# Mutations in a nanobody against a putative zinc ribbon protein

The target is a putative zinc ribbon domain-containing protein from Bacteroidota.

Target sequence: MKTTDMNICQNCGIPIRSMSDFGTYADGSANTDYCFDCYQDGLFTDHIITLEEKMARNIAIAQKLGMTRSKAHQMAKSKLRGLSRWHKSRKKVSSKKKEQGDT

Starting nanobody, numbered sequentially along the chain: QVQLVESGGGLVQAGGSLRLSCAASGSIVGINPMGWYRQAPGKQRELVAAILRGGATLYADSVKGRFTISRDNAKNTVYLQMNSLKPGDTAVYYCNLQQKVLYEAERYWGQGTQVTVSS

Predicted structure:
Amino acid sequence: MKTTDMNICQNCGIPIRSMSDFGTYADGSANTDYCFDCYQDGLFTDHIITLEEKMARNIAIAQKLGMTRSKAHQMAKSKLRGLSRWHKSRKKVSSKKKEQGDT
Amino acid sequence: QVQLVESGGGLVQAGGSLRLSCAASGSIVGINPMGWYRQAPGKQRELVAAILRGGATLYADSVKGRFTISRDNAKNTVYLQMNSLKPGDTAVYYCNLQQKVLYEAERYWGQGTQVTVSS
């Protein structure tokens, strides 16, 4: 197995190690960008549209599993910020939060 | 730590029916994909049926129309109703649960239950 062949879910960061770990399109074929949990029947399974929302959920889960808040936050940053699902969303929200407008 | 216990296997004549059950217990977070795999002697373990978090179901082509997977979320239990059984369905049937634990996908397997279909 080559390192370039390792798939990482571009929504949640888990490694995809076998065919059953891939998400699925509506016709049942594999989506190699996302895992079974994040992408089903051609759709994302949750309606999280920002990296901040995704991080908050993952931080809460990590704390329930016994991680300190600081470690949970650092891990969420390292695992999620580089994923393609959130890279474009992050550009769109940009550095200064203005209320508006989102179209 | 997730434990899976299958039941319902046995000997049945071709054309008959069997219902498998799999009860999951332990550290289970939310509703997770569960499924049934089978392994005949000398063959690789293959997917038979799966039920996803949202309730969507998947079936191997060889069992479509004959097998039905269902789930009772209150009991963390998945069922496989097997109708119109053929000798080629003879195998050990394994229950599987896939659970995303933060940044890892974990797979848990039961011990298996034998299904034997006589001609």
């Amino acid at each position: 197995m080559k390192t370039t062949d390792m798939n990482i879910c571009q929504n949640c960061g888990i490694p995809i190690r076998s065919m059953s770990d891939f998400g699925t399109y509506a016709d049942g074929s594999a989506n190699t960008d996302y895992c079974f949990d994040c992408y089903q029947d051609g759709l994302f399974t949750d309606h999280i549209i920002t990296l901040e929302e995704k991080m908050a959920r993952n931080i809460a889960i990590a704390q329930k599993l016994g991680m300190t808040r600081s470690k949970a936050h650092q891990m969420a940053k390292s695992k999620l910020r580089g994923l393609s699902r959130w890279h474009k969303s992050r550009k769109k929200v940009s550095s200064k939060k203005k209320e508006q407008g989102d179209t | 730590q997730v434990q899976l216990v299958e039941s319902g296997g046995g000997l049945v004549q071709a054309g008959g029916s069997l219902r498998l059950s799999c009860a999951a217990s332990g550290s289970i977070v939310g509703i997770n994909p569960m499924g049934w795999y089978r392994q005949a002697p000398g063959k690789q373990r293959e997917l038979v049926a799966a039920i996803l978090r949202g309730g969507a179901t998947l079936y191997a082509d060889s069992v479509k129309g004959r097998f039905t997977i269902s789930r009772d979320n209150a009991k963390n239990t998945v069922y496989l109703q097997m109708n119109s059984l053929k000798p080629g369905d003879t195998a050990v049937y394994y229950c599987n649960l896939q659970q995303k634990v933060l940044y890892e996908a974990e797979r848990y397997w039961g011990q298996g239950t034998q299904v034997t279909v006589s001609s």

All structures and binding effects are computational predictions, not experimental measurements.

1. Q98N, in CDR3, is predicted to be harmless but brings no gain, so the starting design stays. Q98 hydrogen-bonds to target D21 and rests against target F36. Asparagine offers the same amide with less reach, but the mutant's pose is too uncertain to show whether either contact survives.

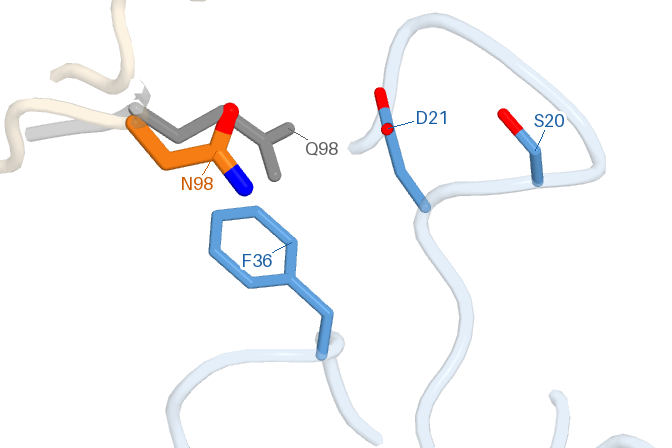
Q98N near target S20, D21 and F36, with the old side chain gray, the new one orange and target residues blue. In every panel, a dashed line is a polar contact in that particular model; only those that persist from model to model count as bonds in the text.

2. K100S, in CDR3, is about level with the starting design by the score and is not adopted. The lysine lies along target C12, I14 and D37 and forms a salt bridge with D37, but it also approaches target K54. Attraction and repulsion may partly cancel, although serine cannot be placed reliably enough to check this.

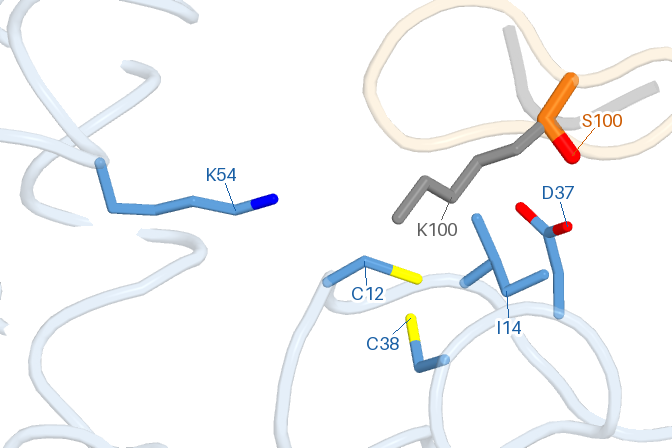
K100S with target C12, I14, D37, C38 and K54.

3. Y103L, in CDR3, underperforms in silico and is dropped. The tyrosine hydrogen-bonds to target N58 and fits against N58, M75, K79 and L80, a helical part of the target. Leucine lacks both the hydroxyl and the broad ring, a plausible cause of the loss, though the mutant has no dependable pose.

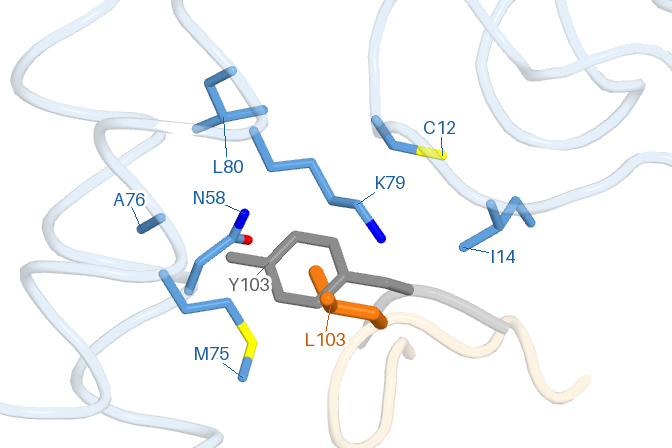
Y103L with target C12, I14, N58, M75, A76, K79 and L80.

4. The mutant combining P33V (CDR1), L58M (CDR2), V101I and R107Q (both CDR3) outperforms the starting design in silico and becomes the best design so far. Where R107 only grazes target S18, S20 and D21, the neutral Q107 hydrogen-bonds to S18. V33 keeps proline's contact with target F36, M58 just reaches target T24, and I101 brushes target L65 as valine does. Elsewhere, binder I31 settles against target F36 and D37, and binder L52 against F36, while the salt bridges from binder R53 to target D37 and binder E104 to target R17 disappear. Added packing may outweigh the lost charge pairs, but no single mutation can be credited.

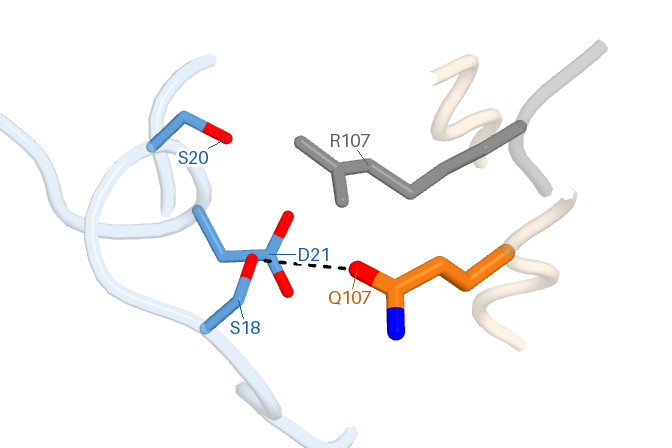
R107Q with target S18, S20 and D21.

5. Together, N32M (CDR1) and L102R, Y103D and E106M (CDR3) are predicted to be very harmful, and none is kept. N32 and E106 make only marginal contacts, whereas L102 sits against target N58, I61 and A62, beside the patch covered by binder Y103. Placing charges on this largely nonpolar surface is probably costly, but the mutant's pose is unresolved and the four effects cannot be separated.

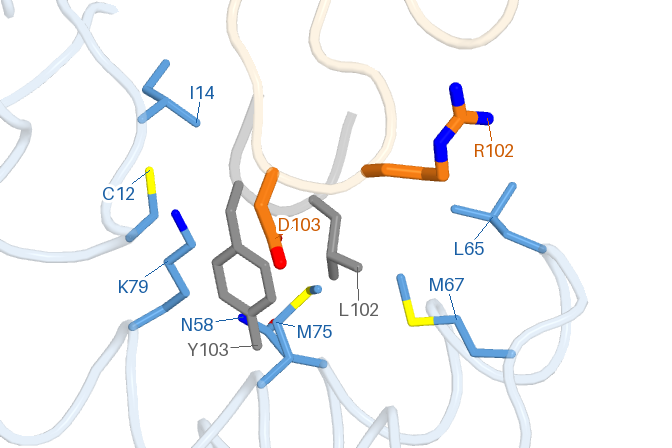
Y103D and L102R, laid onto the earlier design's pose, with target residues including N58, L65, M75 and K79.

6. A mutant carrying A50G and L52I (CDR2) with E104Q and A105K (CDR3) is inferior by the score and is set aside. K105 gains a salt bridge to target D21 in place of alanine's packing against target I14 and P15 and its backbone hydrogen bond to target R17. I52 keeps leucine's partners, G50 loses a faint contact with target S20, and Q104 stays peripheral. Binder M58 gains contact with target F36 as binder I31 loses it, and binder Q98 loses hydrogen bonds to target S18 and S20. The new charge pair apparently does not repay these losses.

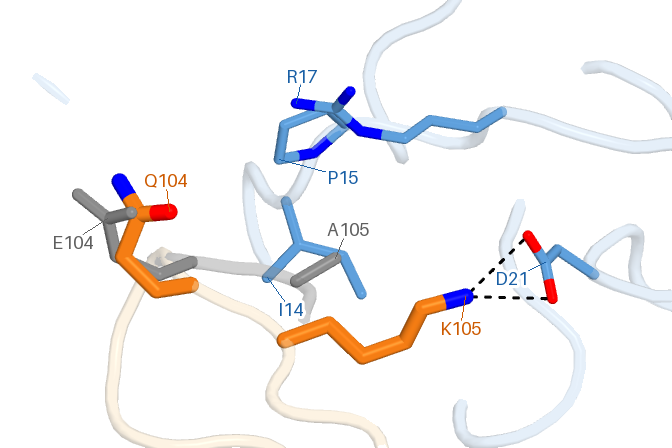
A105K and E104Q with target I14, P15, R17 and D21.

7. L52T, in CDR2, is far superior by the score and is carried forward. Like leucine, threonine contacts target F36 and Q40, but it also hydrogen-bonds to Q40, and binder A56 now meets Q40 too. A small side chain bearing both a methyl and a hydroxyl seems well suited to a site between an aromatic ring and an amide. The gain comes although binder Q98 loses its hydrogen bond to target S20 and binder A105 its packing with target I14.

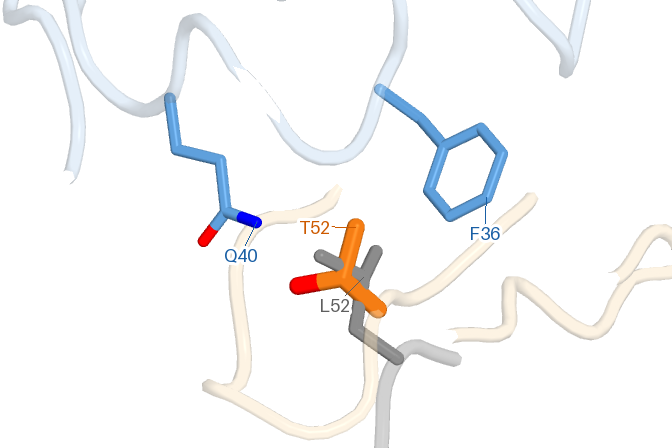
L52T with target F36 and Q40.

8. A105I, in CDR3, underperforms by a wide margin in silico, so alanine stays. Isoleucine presses against target I14 and D21, but the backbone hydrogen bond to target R17 is gone, as is the packing of binder Q98 against D21. A branched, nonpolar group may displace the loop and shield the aspartate without offering it a polar partner.

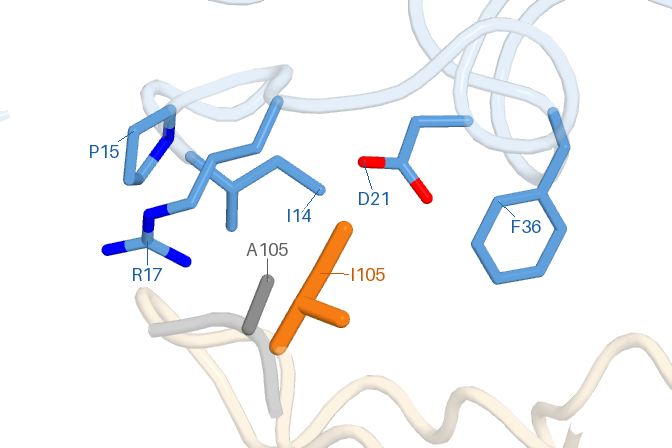
A105I with target I14, P15, R17, D21 and F36.

9. M58G, in CDR2, is predicted to be strongly harmful and is discarded. In the best design so far, methionine lies across the target's strand residues T24 and A30. Glycine has no side chain to cover them and may also loosen the backbone, though the mutant gives no trustworthy pose to confirm this.

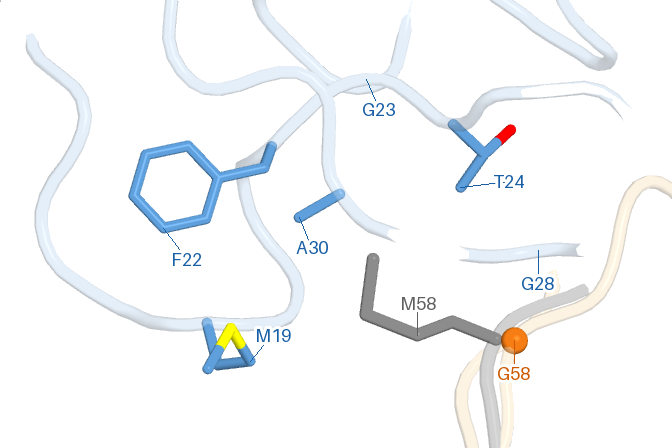
M58G, laid onto the earlier design's pose, with target M19, F22, G23, T24, G28 and A30.

10. Combining V33P (CDR1), T52R and M58L (CDR2) and Q98K (CDR3) gives a mutant that is far inferior by the score and is not retained. The nanobody shifts on the target. K98 forms a salt bridge with target D21 and P33 still meets target F36, but R52 leaves F36 and Q40 for target T24, and L58 has no stable partner. Binder I31 loses its packing, binder Y37 loses its hydrogen bond to the target S20 backbone, and binder K100 nears the like charge of target K54. Losing threonine's fit probably contributes, although no mutation is tested alone here.

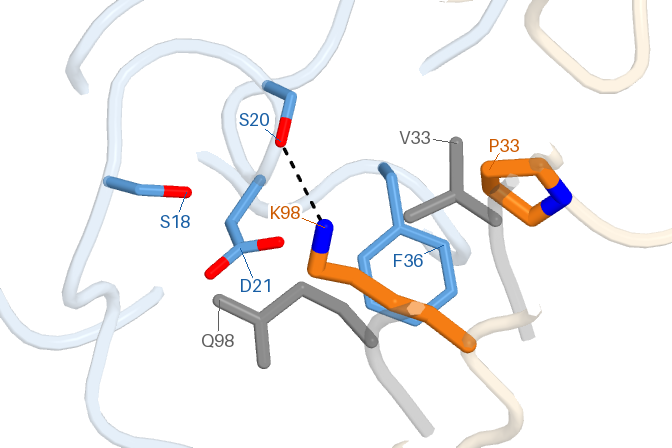
Q98K and V33P with target S18, S20, D21 and F36.

11. N32Y, in CDR1, greatly underperforms in silico and is rejected. Asparagine only skims target F36, and tyrosine finds no lasting contact. The losses appear elsewhere: binder I31 leaves F36, and in the nanobody framework Y37 loses its bond to the target S20 backbone and L47 its contact with target M19. The large ring may alter how the whole nanobody sits.

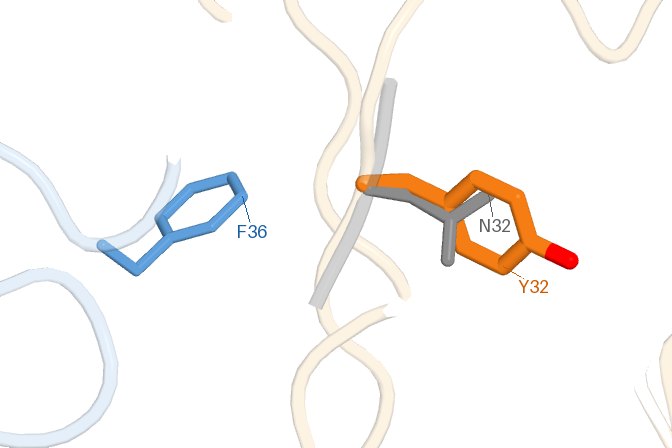
N32Y with target F36.

12. I31P, in CDR1, is predicted to be helpful and joins the best design so far. Isoleucine touches target F36 and D37, while proline keeps only D37, so the contacts do not explain the gain. Proline's restricted backbone might steady the loop.

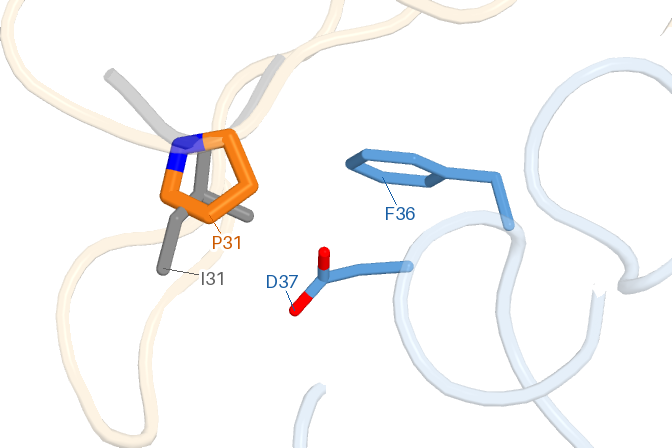
I31P with target F36 and D37.

13. The mutant with P31F (CDR1), G54S (CDR2), E104D and Q107S (both CDR3) is much inferior by the score and is abandoned. F31 still meets target D37 and D104 remains marginal, but S54 loses a light touch on target Q40, and the shorter S107 lacks glutamine's hydrogen bond to target S18. Target S20 loses its backbone bond to binder Y37 and its packing with binder A50. Binder L47 moves from target M19 to S20, and binder M58 picks up target F36. This rearrangement may be the cost, but it cannot be traced to one mutation.

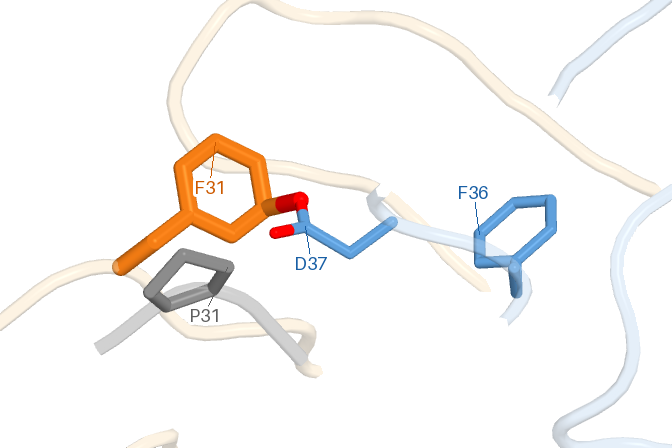
P31F with target F36 and D37.

14. Q98N, in CDR3, outperforms the best design so far in silico and is adopted. Asparagine keeps glutamine's hydrogen bond and packing with target D21 and adds a hydrogen bond to target S18. The same mutation is neutral in the starting design, which suggests that the shorter amide pays off only in the surroundings created by the intervening mutations.

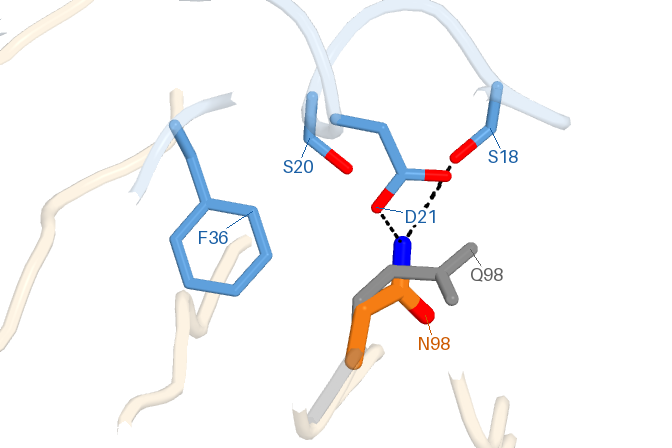
Q98N with target S18, S20, D21 and F36.

15. V33L, in CDR1, is predicted to be very harmful, and valine remains. Leucine keeps the contact with target F36 and extends to target S20. Meanwhile binder A50 loses S20, binder L47 swaps target M19 for S20, and binder Y37 loses its hydrogen bond to target S18. One extra carbon appears to crowd an already well-filled site.

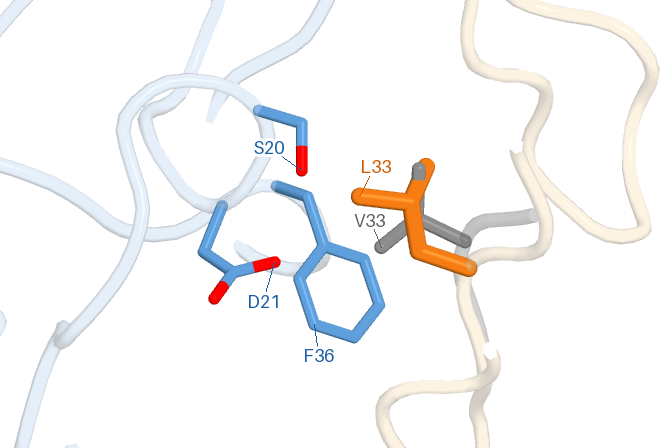
V33L with target S20, D21 and F36.

16. K100R, in CDR3, underperforms severely in silico and is not kept. Arginine retains the contact with target I14 and stays near target K54, but gives up lysine's packing against target C12 and D37 and the D37 salt bridge. Binder N98 also loses its bond to target S18. Arginine thus seems to keep the repulsion without the attraction, whereas serine, tolerated in the starting design, would remove both.

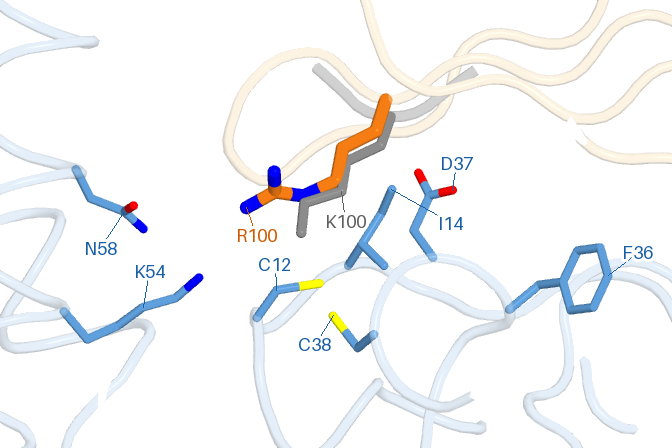
K100R with target C12, I14, F36, D37, C38, K54 and N58.

The best design overall carries I31P, P33V, L52T, L58M, Q98N, V101I and R107Q. It is far superior to the starting design by the score, and its interface is predicted with confidence.

Final sequence: QVQLVESGGGLVQAGGSLRLSCAASGSIVGPNVMGWYRQAPGKQRELVAAITRGGATMYADSVKGRFTISRDNAKNTVYLQMNSLKPGDTAVYYCNLNQKILYEAEQYWGQGTQVTVSS

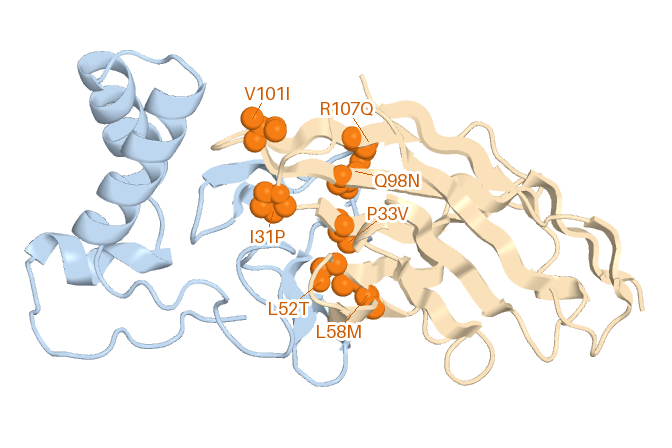
The whole final complex, with the target pale blue, the binder pale orange and side chains that differ from the start as orange spheres.

The predictions favor compact binder residues around target F36, D37 and Q40: proline at 31, valine at 33 and a hydrogen-bonding threonine at 52. The target's polar S18, S20 and D21 are met by hydroxyls and amides from binder Y37, N96 and N98, while a small A105 makes a backbone bond to target R17. Larger hydrophobic side chains belong at binder M58, over target M19, T24 and A30, and at L102 and Y103 on the helical surface around target N58, to which the tyrosine also hydrogen-bonds. At binder position 100, lysine pairs with target D37 where arginine does not.

The predictions disfavor extra bulk at binder positions 32, 33 and 105, removal of the M58 side chain or the Y103 ring, and, less certainly, charges at 102 and 103. Neither mutant that gains a salt bridge to target D21 comes out ahead, so a new contact is best weighed against those it displaces.